# A minibinder against the charged face of a LuxR-type domain

How does a helix grip a surface made largely of long, flexible, charged side chains? That was the problem posed by this site on an HTH luxR-type domain-containing protein from Bacteroidota, where arginines and glutamates mingle with polar loops and a few hydrophobic groups. Burying such a surface strips away water, and the binder has to compensate.

Target sequence: MIRQIDSHLSSEEDWEVFESNFNQVHDQFFKRLKEAYPDLTPGDLRLAAYLKMNLTSKDISPLLNISLRGVENKRYRLRRKMNLGPEENLTEFLMQF

Starting binder, 88 residues: SEEEFRRLAKALEYELDRLRELGRRSPSEEMLRRLEEIMRKAARAVREVEEEMRRSGPTEELHFLYARFENAYDDAYQLYKILRARLQ

The predicted pose of the binder on its target:
Amino acid sequence: MIRQIDSHLSSEEDWEVFESNFNQVHDQFFKRLKEAYPDLTPGDLRLAAYLKMNLTSKDISPLLNISLRGVENKRYRLRRKMNLGPEENLTEFLMQF
Amino acid sequence: SEEEFRRLAKALEYELDRLRELGRRSPSEEMLRRLEEIMRKAARAVREVEEEMRRSGPTEELHFLYARFENAYDDAYQLYKILRARLQ
Repeated sequence: MIRQIDSHLSSEEDWEVFESNFNQVHDQFFKRLKEAYPDLTPGDLRLAAYLKMNLTSKDISPLLNISLRGVENKRYRLRRKMNLGPEENLTEFLMQF
Repeated sequence: SEEEFRRLAKALEYELDRLRELGRRSPSEEMLRRLEEIMRKAARAVREVEEEMRRSGPTEELHFLYARFENAYDDAYQLYKILRARLQ
């Protein structure tokens, strides 16, 4: 269905608007995070932003269009990418950016 | 066992959801104590799941349980901070 392409493009435009507005409010959060962790994917950055806003995994699931299990696994992988130890809290760590 | 870990993870997640709902309008000192207990149980469970993976080999389900307990700790800590700030 050709309409599928339009839906996809609209979704990506929504993310770009979100990132821009989020950066303006949160002191260039995405810029600082990308500088510290250049290997983060766009999905990683979206997850980080939602966690900084104190959204739950249940809240994030529909926003990323993945299952609750998927969100939980993404949080695990993000912790590993940021090289956080067992005593370091992911959401608290993200608050400093 | 995986079943025991699964049951604990579900219990902690349920309690956390409950405290989140109650804390929205009426934070209390009791809620802080319950969140501390969630954090203690989650941290212990992370270590026990890790030990189980060393003993019997990692599985996809054990990795997911590890993630659930880490995330439960993280969520409980954040709610604790929010509610404590509101209680002073």

The binder met the target mainly through helix 3, with some help from helix 1. Each step made one or two swaps in the current lead, initially this starting design. All structures were predicted, and every effect came from comparing modelled interfaces rather than from measurement.

## Along the binder's third helix

Step 1 combined D74E and Y77L. Binder D74 had formed a salt bridge with target R75 and hydrogen bonds with N89, T91 and the L90 backbone, while binder Y77 lay against target N89 and E92. The pair was computed to be strongly unfavorable. The binder moved to a different pose, with E74 grazing target T41 and L77 finding no lasting partner. Either swap could have dislodged it.

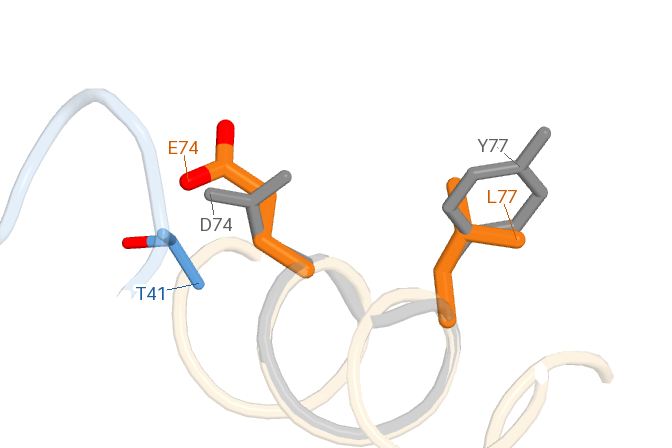
D74E and Y77L near target T41, with the old binder overlaid on the new pose; old side chains are gray, new ones orange and target residues blue. In every panel, a dashed line is a polar contact in that particular model; the text goes by what most predictions agree on, which may be fewer bonds.

Step 2 made Q78Y and K81S. Binder Q78 had rested on target T91 and hydrogen-bonded to E92, with which binder K81 formed a salt bridge. The computed effect was heavily unfavorable, and the binder could not be placed reliably. Serine cannot replace lysine's reach or charge, though the tyrosine may also have contributed.

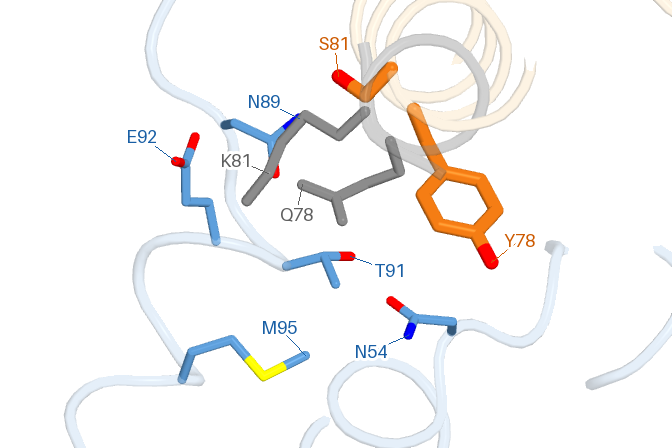
Q78Y and K81S with target N89, T91 and E92.

In step 3, R20Q and F64D altered a binder arginine lying against target T56 and a ring resting on target R69 and E72. This was computed to be very unfavorable, leaving no trustworthy pose. Trading a broad ring for a small acid near target E72 was a plausible cause, but the swaps were not separated.

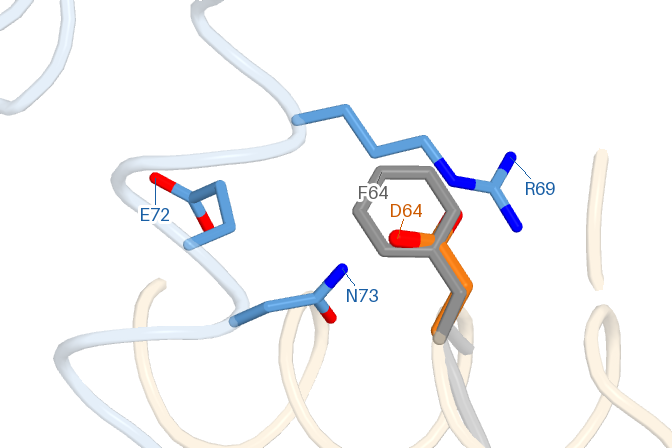
F64D, overlaid on the earlier pose, with target R69, E72 and N73.

Step 4, E70L, replaced a binder glutamate that made salt bridges with target R79 and R80. On its own, the swap was computed to be sharply unfavorable. Leucine touched target Y76, R79 and P86, but greasy contact apparently made poor compensation for a polar partner beside the arginines.

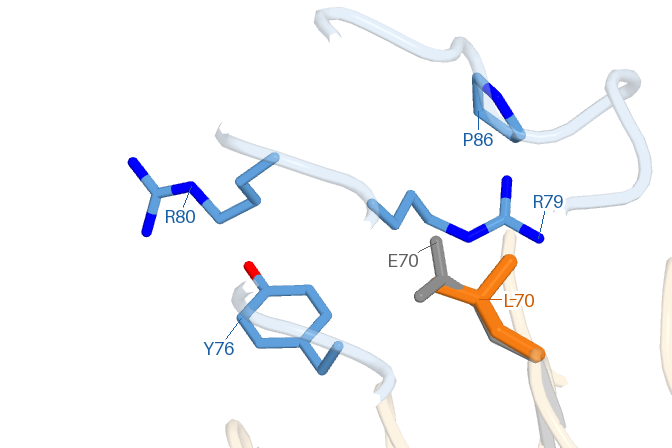
E70L among target Y76, R79, R80 and P86.

Step 5 introduced Q78L and K81W where the binder had contacted target T91 and E92. The calculation found them unfavorable by a wide margin. L78 still leaned on target T91, and binder Y77 gained a hydrogen bond to target E92, but W81 had no consistent contact. Losing both original polar links to E92 probably outweighed that gain.

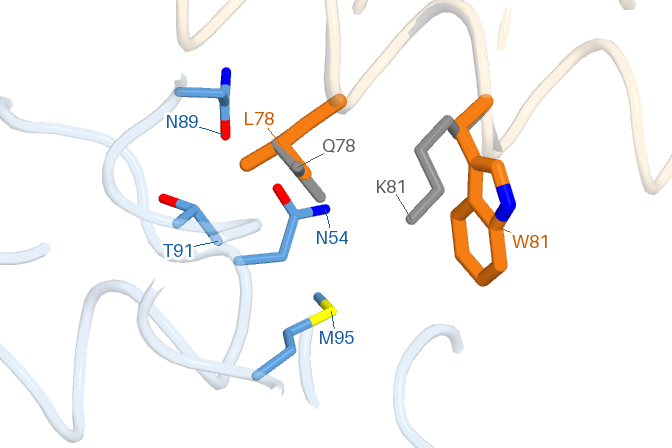
Q78L and K81W near target N89, T91 and M95, with the old binder overlaid on the new pose.

## Opposite the target's arginines

Step 6 was E61F, at the binder's salt bridge with target R69. It was computed to be severely unfavorable, and the docking became uncertain. Although a ring can stack against arginine, charge pairing seemed to matter more here.

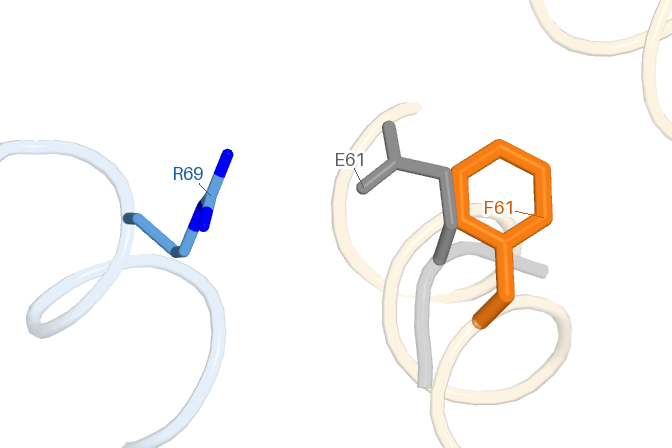
E61F beside target R69.

Step 7, F64S, changed only the binder ring lying across target R69 and E72. The prediction was again strongly unfavorable, with no dependable placement. Like aspartate, serine probably offered too little surface to cover those long side chains.

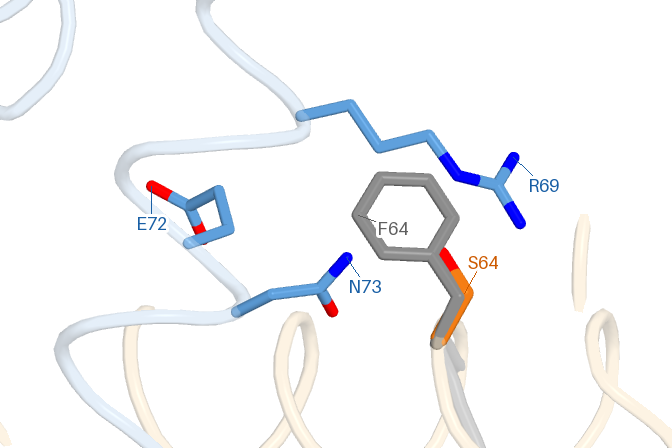
F64S, overlaid on the earlier pose, with target R69, E72 and N73.

With D75S, step 8 replaced a binder aspartate paired with target R75. A large unfavorable effect was computed, and no convincing complex emerged. That suggested the salt bridge helped hold the helix in register.

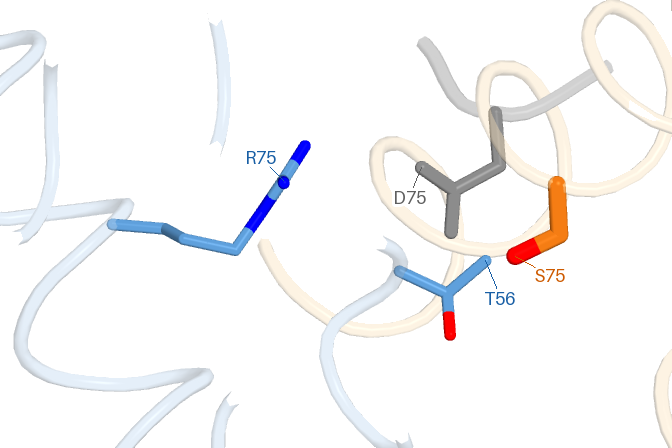
D75S with target T56 and R75.

Step 9, E70K, reversed the binder charge facing target R79 and R80. This came out as highly unfavorable in the calculation. Lysine still lay along target R79, but brought positive charge close to it, so repulsion likely compounded the loss of the salt bridges.

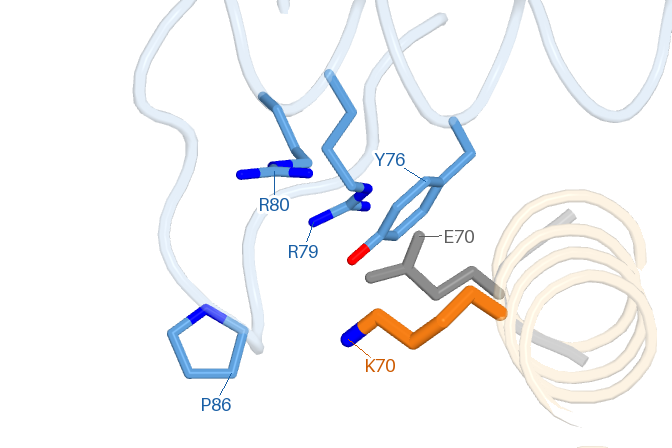
E70K with target Y76, R79 and R80.

Step 10 joined R20K, at the contact with target T56, to D75V, at the salt bridge with target R75. Together they were computed to be deeply unfavorable, and the binder's position was unresolved. Given the D75S result, losing the acid could have been enough, leaving R20's importance unknown.

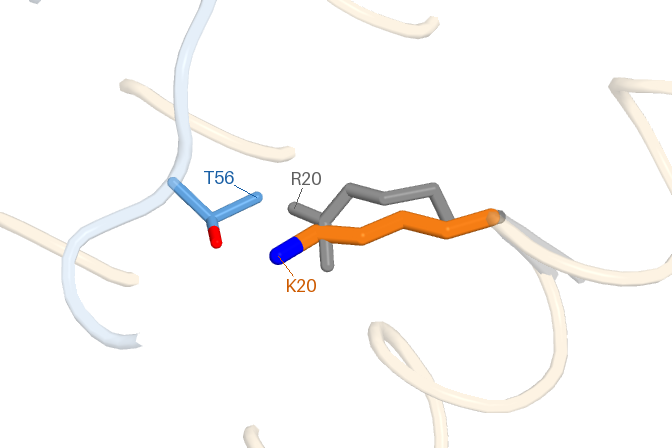
R20K, overlaid on the earlier pose, beside target T56.

Step 11 paired Y73R with D74E. Binder Y73 had only brushed target N89, whereas D74 linked target R75 to the stretch from N89 to T91. The computed change was unfavorable. R73 reached target E87, and E74 bridged target R75 and R79 while still bonding to L90 and T91. Binder N71, however, lost its backbone hydrogen bond to target R75. The longer acid may have nudged the helix, but these contacts did not clearly explain the decline.

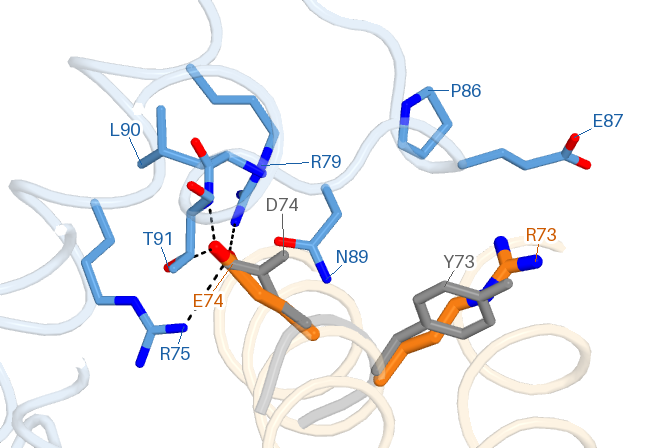
Y73R and D74E with target R75, R79, E87, N89 and T91.

Step 12, E70Q, put an amide in place of the binder acid that paired with target R79 and R80. It was computed to be unfavorable, though less so than leucine or lysine. Glutamine stayed against target R79 without the salt bridges, and remaining polar without turning positive probably limited the damage.

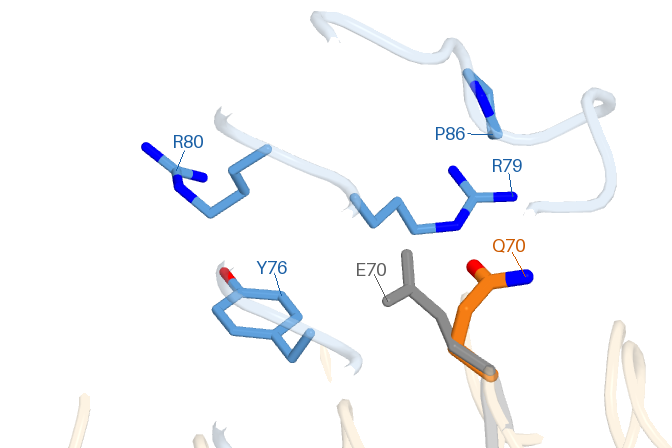
E70Q with target Y76, R79 and R80.

## The patch around target T91 and neighboring contacts

Step 13 combined D17Y and Q78Y. Binder D17 had made a salt bridge with target K58, and Q78 had contacted target T91 and E92. The combination was computed to be very unfavorable and gave no reliable pose. Helix 1 may have needed its charge pair, but the blame could not be divided.

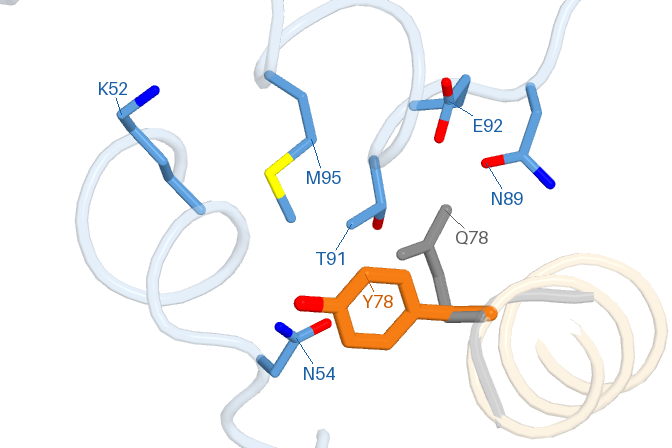
Q78Y, overlaid on the earlier pose, with target N54, T91, E92 and M95.

Step 14 made R68F and Q78I. Binder R68 had only skimmed target E72, while Q78 sat on target T91 and bonded to E92. The pair was computed to be favorable and became the current lead. F68 remained marginal to the interface, whereas I78 nestled against target N89, T91 and E92. Binder Y77 gained a hydrogen bond to target E92, binder E13 no longer sat near the like charge of target E72, and binder N71 lost a hydrogen bond to target R75. Better packing by isoleucine was an appealing explanation, though neither swap was tested alone.

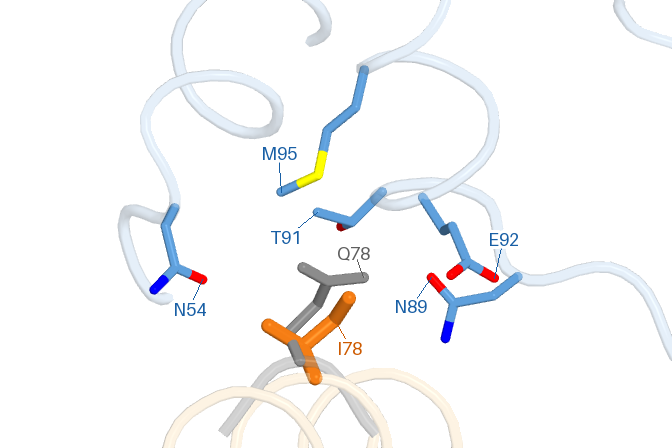
Q78I among target N89, T91, E92 and M95.

On that new lead, step 15 tried F64H at the binder ring covering target R69 and E72. The swap was computed to be about neutral and was not kept. Histidine retained contact with target R69 but not E72, and binder Y77 lost its hydrogen bond to target E92. Set against aspartate and serine, this suggested that a flat ring was the useful feature.

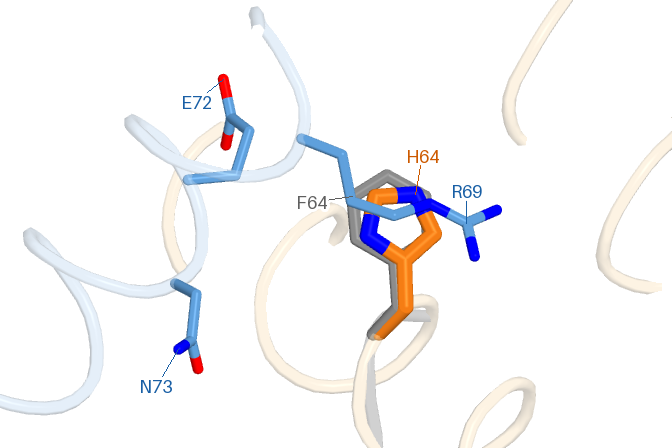
F64H with target R69, E72 and N73.

Step 16, E70H, revisited the binder glutamate bridging target R79 and R80. The computed effect was essentially nil, so glutamate stayed. Histidine lay against target Y76 instead, and this ring contact may have offset the missing salt bridges. The acid was therefore replaceable, at least in this lead.

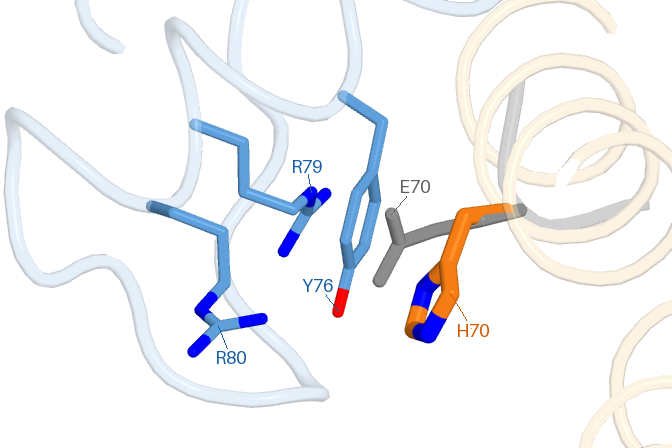
E70H with target Y76, R79 and R80.

Step 17 was Y77Q, replacing a binder tyrosine that leaned on target N89 and E92 and hydrogen-bonded to the latter. It was computed to be favorable and was carried forward. Glutamine hydrogen-bonded to target N89, while binder D74 gave up a hydrogen bond to that residue and gained one to the target L90 backbone. Binder N71 lost its packing against target E72. The slimmer amide may have let the helix settle better against the loop.

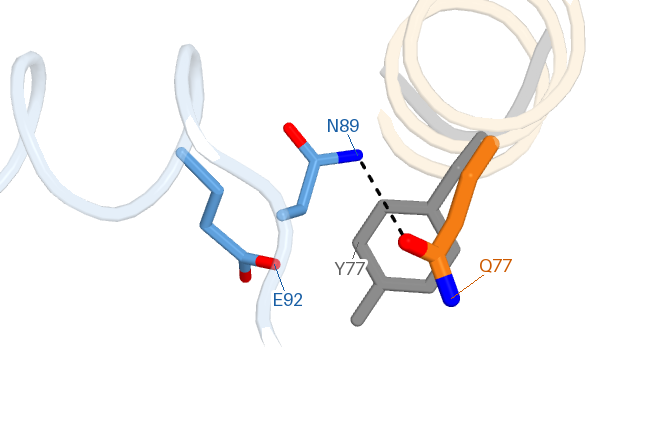
Y77Q beside target N89 and E92.

Step 18 brought in D74Y and I78Y. By then binder D74 formed its salt bridge with target R79 and touched N89 and the L90 backbone, while I78 rested on target N89, T91 and E92. The pair was computed to make little difference and was not adopted. Y74 hydrogen-bonded to target R79 and the P86 backbone, Y78 spread across target N54, T91, E92 and M95, and binder F68 settled onto target E72. Binder E70, N71 and K81 each gave up some contact, so gains and losses apparently cancelled.

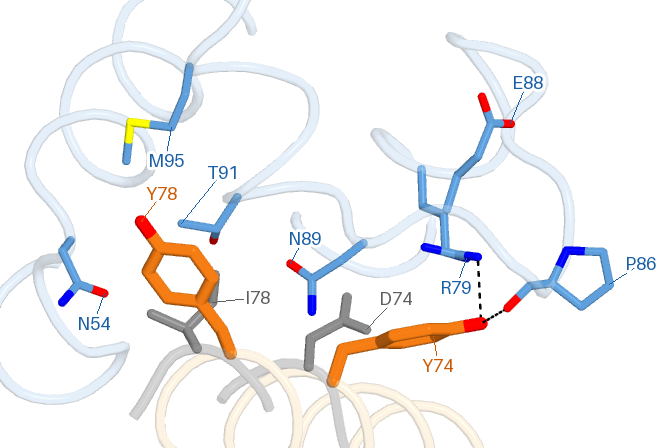
D74Y and I78Y with target N54, R79, P86, N89, T91 and M95.

## The interface as a whole

The best design carried R68F, Y77Q and Q78I. It was computed to be far more favorable than the start, with a confidently predicted interface.

Final binder: SEEEFRRLAKALEYELDRLRELGRRSPSEEMLRRLEEIMRKAARAVREVEEEMRRSGPTEELHFLYAFFENAYDDAQILYKILRARLQ

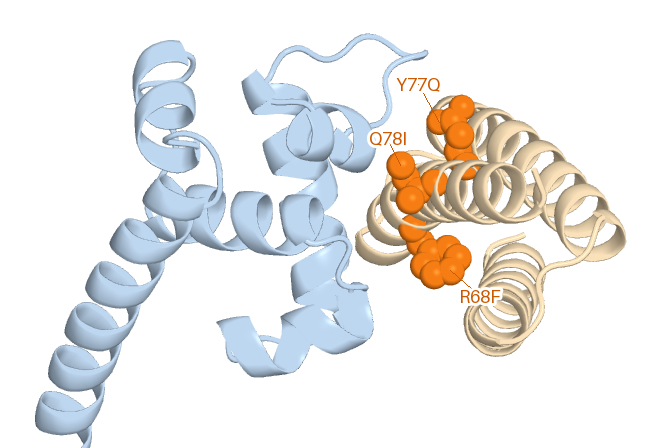
The final complex, with the target pale blue, the binder pale orange and side chains that differ from the start as orange spheres.

For this target, the predictions favored acids at binder positions 61 and 75, facing target R69 and R75, and a flat ring at 64. Position 70 suited glutamate near target R79 and R80, or histidine against target Y76. Binder N71 hydrogen-bonded to target E72, and H63, Y66 and A67 flanked target Y76, but none of these binder positions was varied.

At the target's N89 loop, the predictions preferred glutamine to tyrosine at binder 77. They also supported isoleucine at 78 together with F68, and aspartate at 74, although paired tyrosines at 74 and 78 were tolerated. Keeping binder D17 opposite target K58, R20 by target T56 and K81 opposite target E92 looked prudent, on evidence from double swaps only. The changes to avoid were removing the acids at 61 or 75, putting a small side chain at 64, and placing leucine, lysine or, less severely, glutamine at 70.